The target was phloem sap 13 kDa protein 1 from Petrosaviidae, possibly a single domain of it: MGSFFSSLVTPPPAGDDPNSAVVAAHSKATYDQQWEAAKSSGKLLVIDFSASWCGPCRFIEPAFKEMASRFTDVVFVKIDVDELADVAKTWKVEAMPTFVLAKGGKEVSRVVGAKKDELERKISMYISS

The starting binder was an antibody Fv: VH: QVQLQESGPGLVKPSETLSLTCTVSGFSVDPNEWHWVRQAPGKGLEWLGVIYPGGFTEYNTPFTSRLTISVDTSKNQFSLKLSSVTAADTAVYYCARGSLINESHWGQGTLVTVSS VL: EIVLTQSPDFQSVTPKEKVTITCRASQSIKKLLHWYQQKPDQSPKLLIKHASTLESGIPSRFSGSGSGTDFTLTINSLEAEDAATYYCQQYPSFPYTFGQGTKLEIK

Structure prediction before any mutation:
């Protein structure tokens, strides 16, 4: 694995979708790395809190992946709440899916529910702020 | 403090629609996950379904053709409609706030009897 | 559908004794299992989440353990107020399912 700050976010771990720009964080260490990378670069970070059993999470997943491929200056991270429950609790995630938008090390907005258009509008809004 | 209160008719005739409302106080009905669970007299708990933020629903298999769960944000309520009821649908009905991670809040339950 | 089978269905118990209730899942649910207590004429109350995490406000005499398919609820030094029906519930797979219940009565 190259330098954490070598110009791009780290590639997805082995076993994930290699064609996706979404980083699936399977450990707190990976999540912390993505958090710090986005904070240091000043990039907007979008965290998708989801679960495999969640129907609306599966429904919005193609749109989330498409947004990640299109908004290349935004860091997209996916967290399974059953895998990283402590991270989800820290963010007070209480419904699925929840998308947390963070910039400069703090939350700037969130979208609760599989609301494609609202999510895209908020990402567009906070890229430039 | 979060409180949930079920309301609706306690008696419903066979073949008609059972209609219940859960009034939520101390918490916004949106955005949250809301469940209906029932318990026939002397029996165990049976999960009926859930509604997610954004209006997505998942229903237990026996109920997919008869059950509708919906949210009314203007009244801070969510509801259940169960069509074509029979005596087998007699139960105490609970509304509940689902927590994907930690919290679970339940209403007190309301008995609905299906009888001619 | 994931079937949860509890054992025993019923147990008459003596105060201050240790009580163990088991829940077996028909397939692995990792640690994604809750335990509920339901007293007569009351709604269920969450005791244990994620197999082993005690809910806030629940006495420390309650504990949970297990993962995969085999789970246990333990009550150390049973008290008279613990007379209730106990349910396990899984949530990783729709439909969500409950065990059939274990009724504890105090002698």
């Amino acid at each position: 694995m190259g330098s954490f700050f070598s110009s791009l976010v780290t590639p997805p771990p082995a076993g994930d979708d290699p064609n996706s720009a979404v980083v699936a964080a399977h450990s707190k260490a990976t999540y912390d790395q993505q958090w710090e990378a986005a904070k240091s670069s000043g990039k907007l970070l979008v965290i998708d809190f989801s679960a495999s059993w969640c129907g609306p999470c599966r429904f919005i997943e193609p749109a989330f992946k498409e947004m990640a491929s299109r908004f290349t200056d935004v860091v997209f991270v996916k967290i399974d709440v059953d895998e990283l429950a402590d991270v989800a609790k820290t963010w007070k995630v209480e419904a699925m899916p929840t998308f947390v938008l963070a910039k400069g090390g703090k939350e700037v907005s969130r979208v609760v529910g599989a609301k494609k258009d609202e999510l895209e509008r908020k990402i567009s809004m906070y890229i430039s702020s | 403090q979060v409180q949930l209160q079920e309301s609706g008719p306690g008696l419903v005739k066979p073949s008609e629609t059972l209609s219940l409302t859960c009034t939520v106080s101390g918490f916004s009905v949106d955005p949250n996950e809301w469940h209906w669970v029932r318990q026939a007299p002397g029996k165990g708990l049976e999960w009926l379904g859930v509604i997610y933020p954004g209006g997505f629903t998942e229903y237990n298999t026996p109920f997919t053709s008869r059950l509708t769960i919906s949210v009314d944000t203007s009244k801070n309520q969510f509801s259940l409609k169960l069509s074509s009821v029979t005596a087998a649908d007699t139960a105490v009905y609970y509304c509940a706030r689902g927590s994907l991670i930690n919290e679970s809040h339940w209403g007190q339950g309301t008995l609905v009897t299906v009888s001619s | 559908e994931i079937v949860l089978t509890q054992s025993p269905d019923f147990q008459s118990v003596t105060p201050k004794e240790k009580v163990t209730i088991t829940c077996r899942a028909s397939q692995s649910i990792k640690k994604l299992l809750h335990w509920y207590q339901q007293k007569p004429d009351q709604s269920p109350k969450l005791l244990i989440k994620h197999a082993s995490t005690l809910e806030s406000g629940i006495p420390s005499r309650f504990s949970g353990s297990g993962s995969g398919t085999d789970f246990t609820l333990t009550i150390n030094s049973l008290e008279a107020e613990d007379a209730a029906t106990y349910y396990c519930q899984q949530y990783p797979s729709f439909p969500y399912t409950f065990g059939q219940g274990t009724k504890l009565e105090i002698k």

The site centred on target loop residues W53, D82 and E94 to M96, with helix residues P56 and F59 and strand residue V112 alongside. Binder residues carry HC (heavy chain) or LC (light chain), and target residues have no prefix. Numbering is sequential along each chain, not by an antibody scheme. All structures and binding effects were predicted from modelled interfaces, not measured.

## Trial 1: HC Y52M

HC Y52, in CDR-H2, rested against target P56 and was replaced by methionine. Should the binder carry HC Y52M, the prediction ran, its affinity would fall, so tyrosine stayed. The variant could not be placed reliably on the target. Aromatic rings stack well on proline, and a flexible methionine probably made a poor substitute.

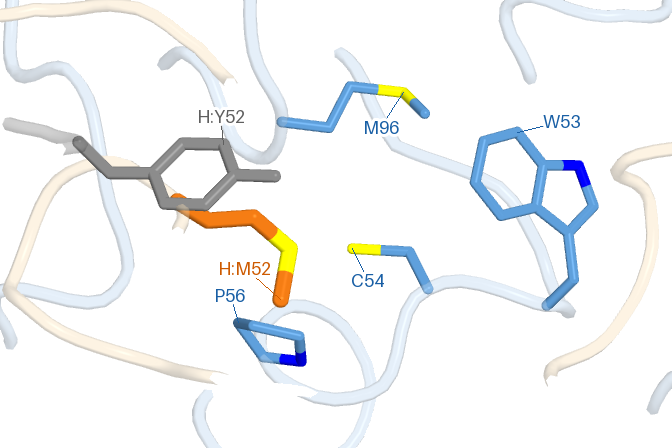
HC Y52M beside target W53, C54, P56 and M96, with the old side chain gray, the new one orange and target residues blue. In every panel, a dashed line is a polar contact in that particular model; the text goes by what most predictions agree on, which may be fewer bonds.

## Trial 2: HC P31Q

HC P31, in CDR-H1, lay against target V112 and became glutamine. For this binder, HC P31Q was predicted to help binding, and it entered the working design. Glutamine kept the V112 contact, while HC N102 gained a hydrogen bond to the backbone of E94. Removing proline's constraint may have let the heavy-chain loops settle differently.

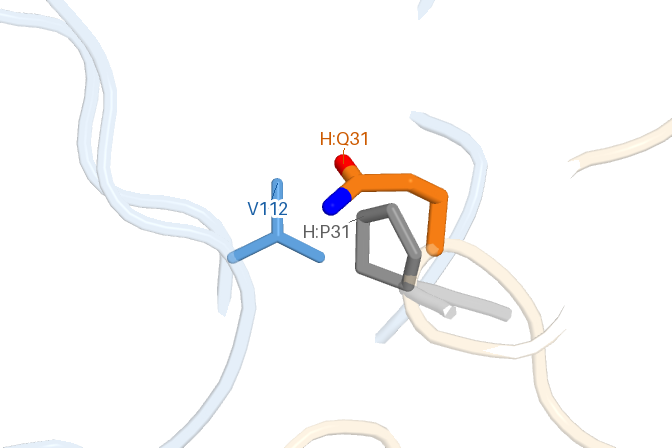
HC P31Q beside target V112.

## Trial 3: HC N102L

HC N102, in CDR-H3, touched target E94 and hydrogen-bonded to its backbone. In our computational screen, HC N102L was predicted to leave binding about unchanged, and it was not kept. Leucine made no lasting contact, and HC L100 shifted from W53 to V81 and M96. Either the hydrogen bond was worth little or that repacking offset its loss.

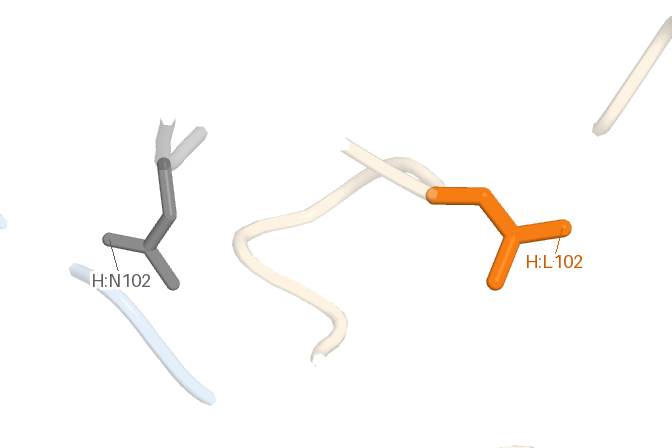
HC N102L, with the old binder laid onto the new pose and no target residue near enough to draw.

## Trial 4: LC Y96W

LC Y96, in CDR-L3, had no consistent contact with the target. The call for LC Y96W was that predicted binding was sharply up, and it joined the working design. Tryptophan made no consistent contact either, but HC F56 gained packing against A114, HC I101 against K89, and LC F94 against W53. The larger ring may have acted indirectly, by bracing the surrounding loops.

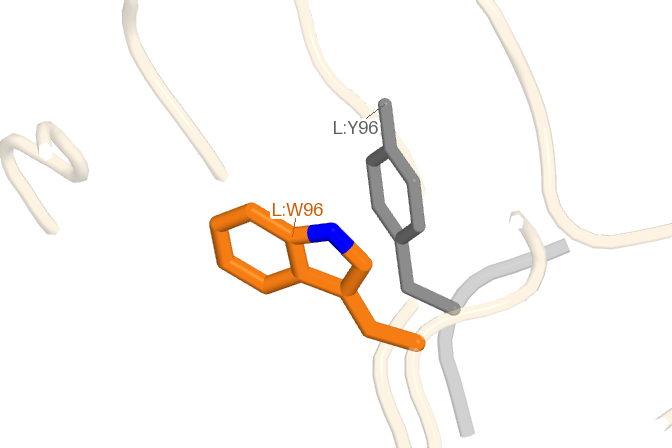
LC Y96W, with no target residue near enough to draw.

## Trial 5: LC L32Y

LC L32, in CDR-L1, sat against target D82. With LC L32Y assessed, the binder was predicted to perform like the working design, so leucine remained. Tyrosine reached both D82 and W53, but LC F94 lost W53 and HC I101 lost K89. The gains and losses plausibly cancelled.

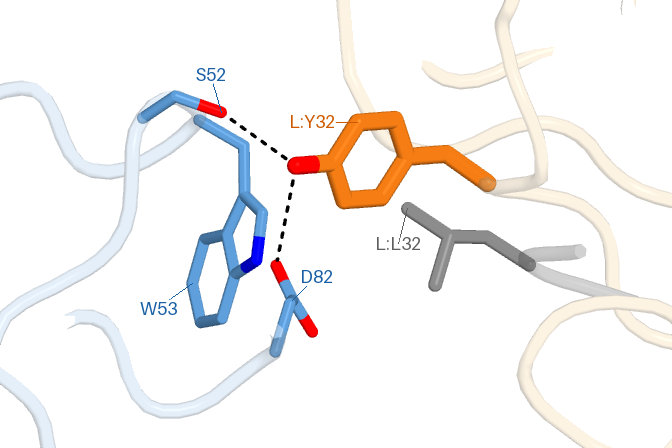
LC L32Y beside target S52, W53 and D82.

## Trial 6: LC Y91I

LC Y91, in CDR-L3, leaned on target W53. Under LC Y91I, the modelled binding was essentially undisturbed, and the replacement was not carried forward. Isoleucine only grazed W53 and D82, while LC W96 now met W53, perhaps standing in for the missing ring.

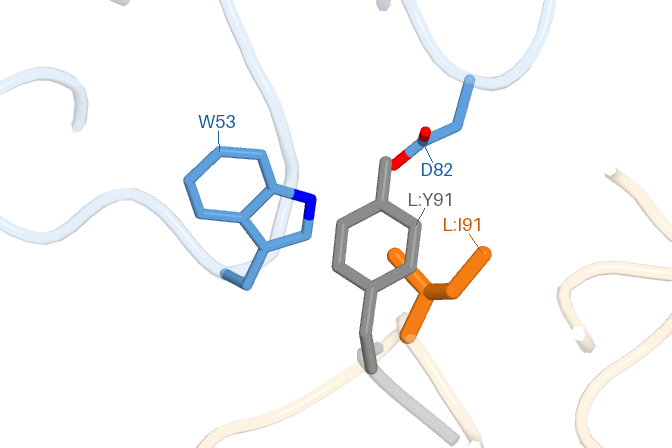
LC Y91I beside target W53 and D82.

## Trial 7: HC P53K

HC P53, in CDR-H2, nestled against target A95 and V112. Should the binder carry HC P53K, its affinity was expected to fall steeply, so proline stayed. No trustworthy pose emerged. A long, charged lysine probably suited this nonpolar patch badly, and the loop may also have needed proline's rigidity.

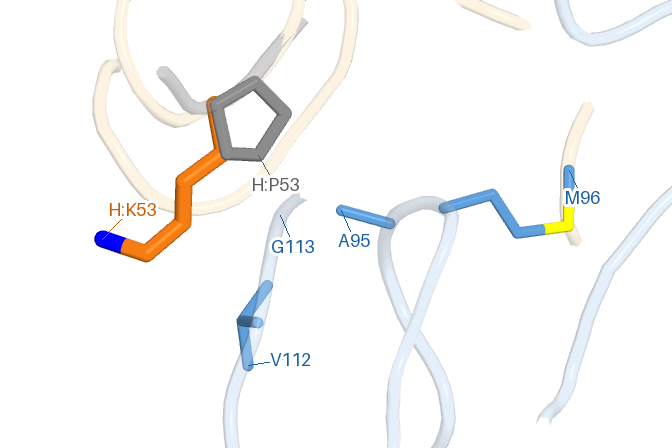
HC P53K beside target A95, M96, V112 and G113.

## Trial 8: HC N32F

HC N32, in CDR-H1, just brushed target E94 and A95. For this binder, HC N32F was computed to be roughly binding-neutral and was left out. Phenylalanine packed against E94, but the salt bridge from HC R97 to E94 disappeared, apparently an even trade.

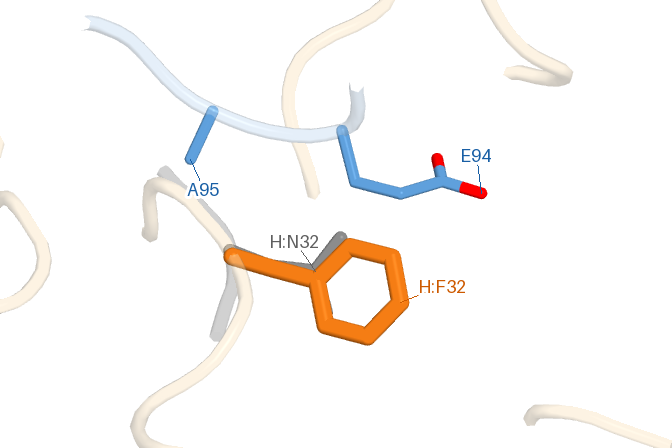
HC N32F beside target E94 and A95.

## Trial 9: LC P92H

LC P92, in CDR-L3, made only glancing contact with target W53. In our screen, LC P92H was predicted to strengthen binding, and the working design took it up. Histidine touched W53 just as lightly, but LC W96 now packed against that residue. Releasing the proline may have helped the loop bring the tryptophans together.

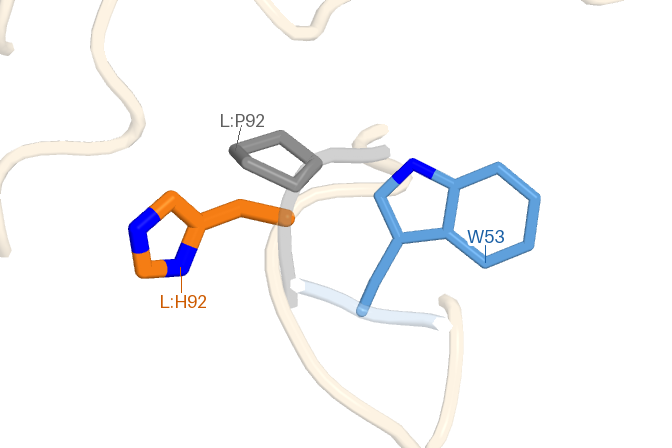
LC P92H beside target W53.

## Trial 10: LC L32H and LC F94P

LC L32, against target D82, became histidine, and LC F94, against W53, became proline. The call for the pair was that predicted binding was flat, and neither was kept. Histidine hydrogen-bonded to D82 and met W53, while proline scarcely reached W53 and HC Y52 lost its contact there. The new bond may have balanced the lost aromatic packing, though the two effects could not be separated.

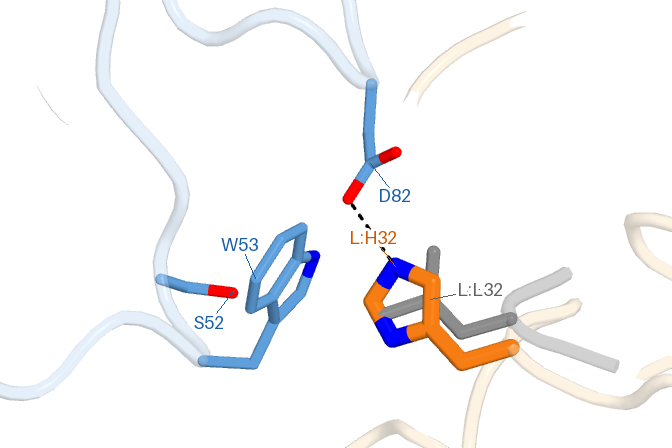
LC L32H beside target S52, W53 and D82.

## Trial 11: HC I101L

HC I101, in CDR-H3, lay against target A88 and V93. When HC I101L was assessed, predicted binding was close to that of the working design, which kept isoleucine. Leucine held V93 and exchanged A88 for V81 and M96. This hydrophobic patch seemed to accept either isomer.

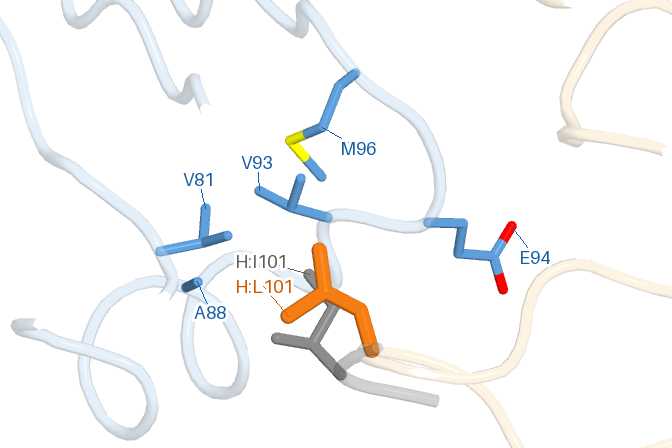
HC I101L beside target V81, A88, V93 and M96.

## Trial 12: HC L100V and LC F94M

HC L100, in CDR-H3, packed against target W53 and M96, and LC F94 against W53. Due to HC L100V and LC F94M together, the predicted interaction was reinforced, and both entered the working design. Yet valine only skimmed V81, methionine only skimmed W53, and HC I101 lost A88. These contacts did not explain the gain, and neither replacement could be credited alone.

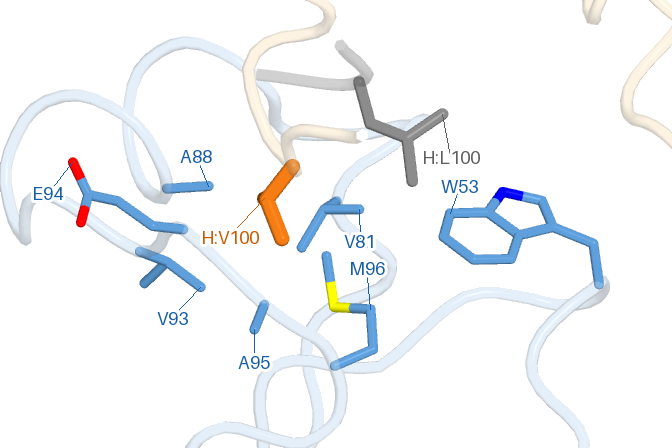
HC L100V beside target W53, V81, A88, V93 and M96.

## Trial 13: HC V100I

HC V100 hardly reached target V81. Should the binder carry HC V100I, its affinity was predicted to hold steady, so valine remained. The longer isoleucine packed against W53, which suggested that reaching this ring from here added little.

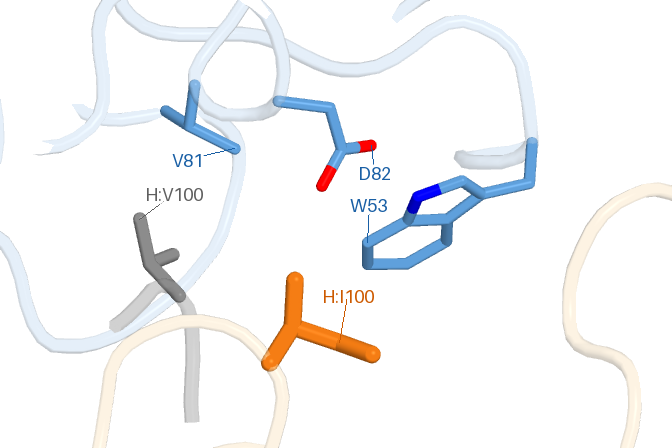
HC V100I beside target W53, V81 and D82, with the old binder laid onto the new pose.

## Trial 14: HC Y52I

HC Y52 by now spanned target W53, C54 and P56. For this binder, HC Y52I was predicted to hinder binding severely, and tyrosine stayed. As with methionine, no dependable pose was found. Both results suggested that hydrophobicity alone was insufficient, and that this surface favored tyrosine's broad, flat ring.

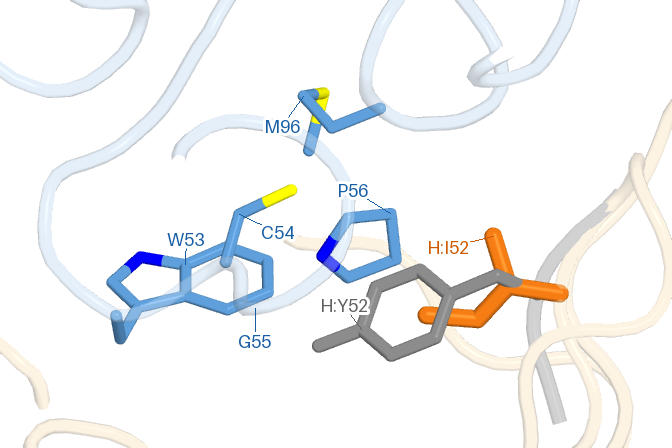
HC Y52I beside target W53, C54, G55, P56 and M96.

## Trial 15: HC R97Y

HC R97, in CDR-H3, formed a salt bridge with target E94. Due to HC R97Y, the predicted interaction was undermined, and arginine was retained. Tyrosine made only marginal contact with E94, though HC I101 regained A88. Losing the charge pair was the likely cost. HC N32F had lost it without penalty, but had supplied packing against E94 in exchange.

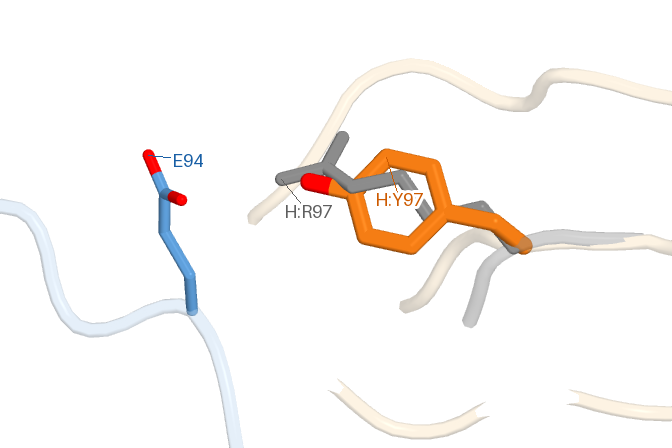
HC R97Y beside target E94.

## The final design

The best design carried HC P31Q, HC L100V, LC P92H, LC F94M and LC Y96W. Its interface was modelled with confidence, and its predicted binding was far better than that of the start.

Its sequence was: VH: QVQLQESGPGLVKPSETLSLTCTVSGFSVDQNEWHWVRQAPGKGLEWLGVIYPGGFTEYNTPFTSRLTISVDTSKNQFSLKLSSVTAADTAVYYCARGSVINESHWGQGTLVTVSS VL: EIVLTQSPDFQSVTPKEKVTITCRASQSIKKLLHWYQQKPDQSPKLLIKHASTLESGIPSRFSGSGSGTDFTLTINSLEAEDAATYYCQQYHSMPWTFGQGTKLEIK

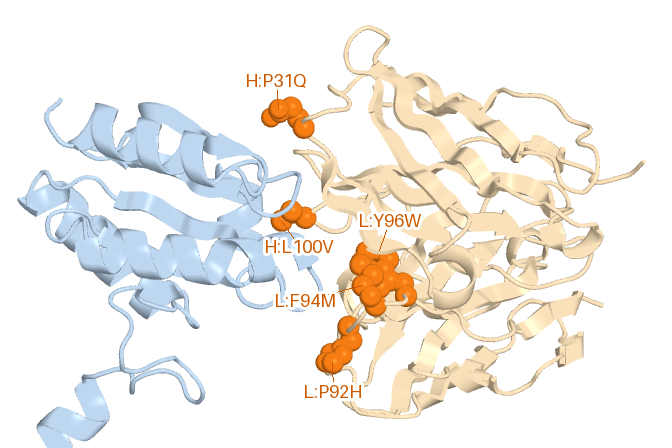
The whole final complex, with the target pale blue, the binder pale orange and side chains that differ from the start as orange spheres.

## What this target wanted

The predictions favored aromatic rings around target W53 to F59. HC Y52 covered W53, C54 and P56, HC F56 covered G55, P56 and F59, and LC Y91 and LC W96 met W53. Tryptophan at LC 96 brought the largest gain, whereas LC 91 tolerated isoleucine. At A95 and V112, they favored the compact HC P53, with HC Q31 also against V112.

Polar contacts completed the modelled interface. HC R97 paired with E94, and HC E33 and LC H50, neither of them varied, hydrogen-bonded to the backbones of M96 and D82 respectively. LC L32 also rested on D82.

The predictions argued against methionine or isoleucine at HC 52, lysine at HC 53, and giving up the positive charge at HC 97 for tyrosine. Proline depended on its setting: it was preferred at HC 53, but glutamine did better at HC 31 and histidine at LC 92. Extra packing from LC 32, HC 32 or HC 100 brought no clear predicted benefit, so added contact alone was a poor guide to a better design.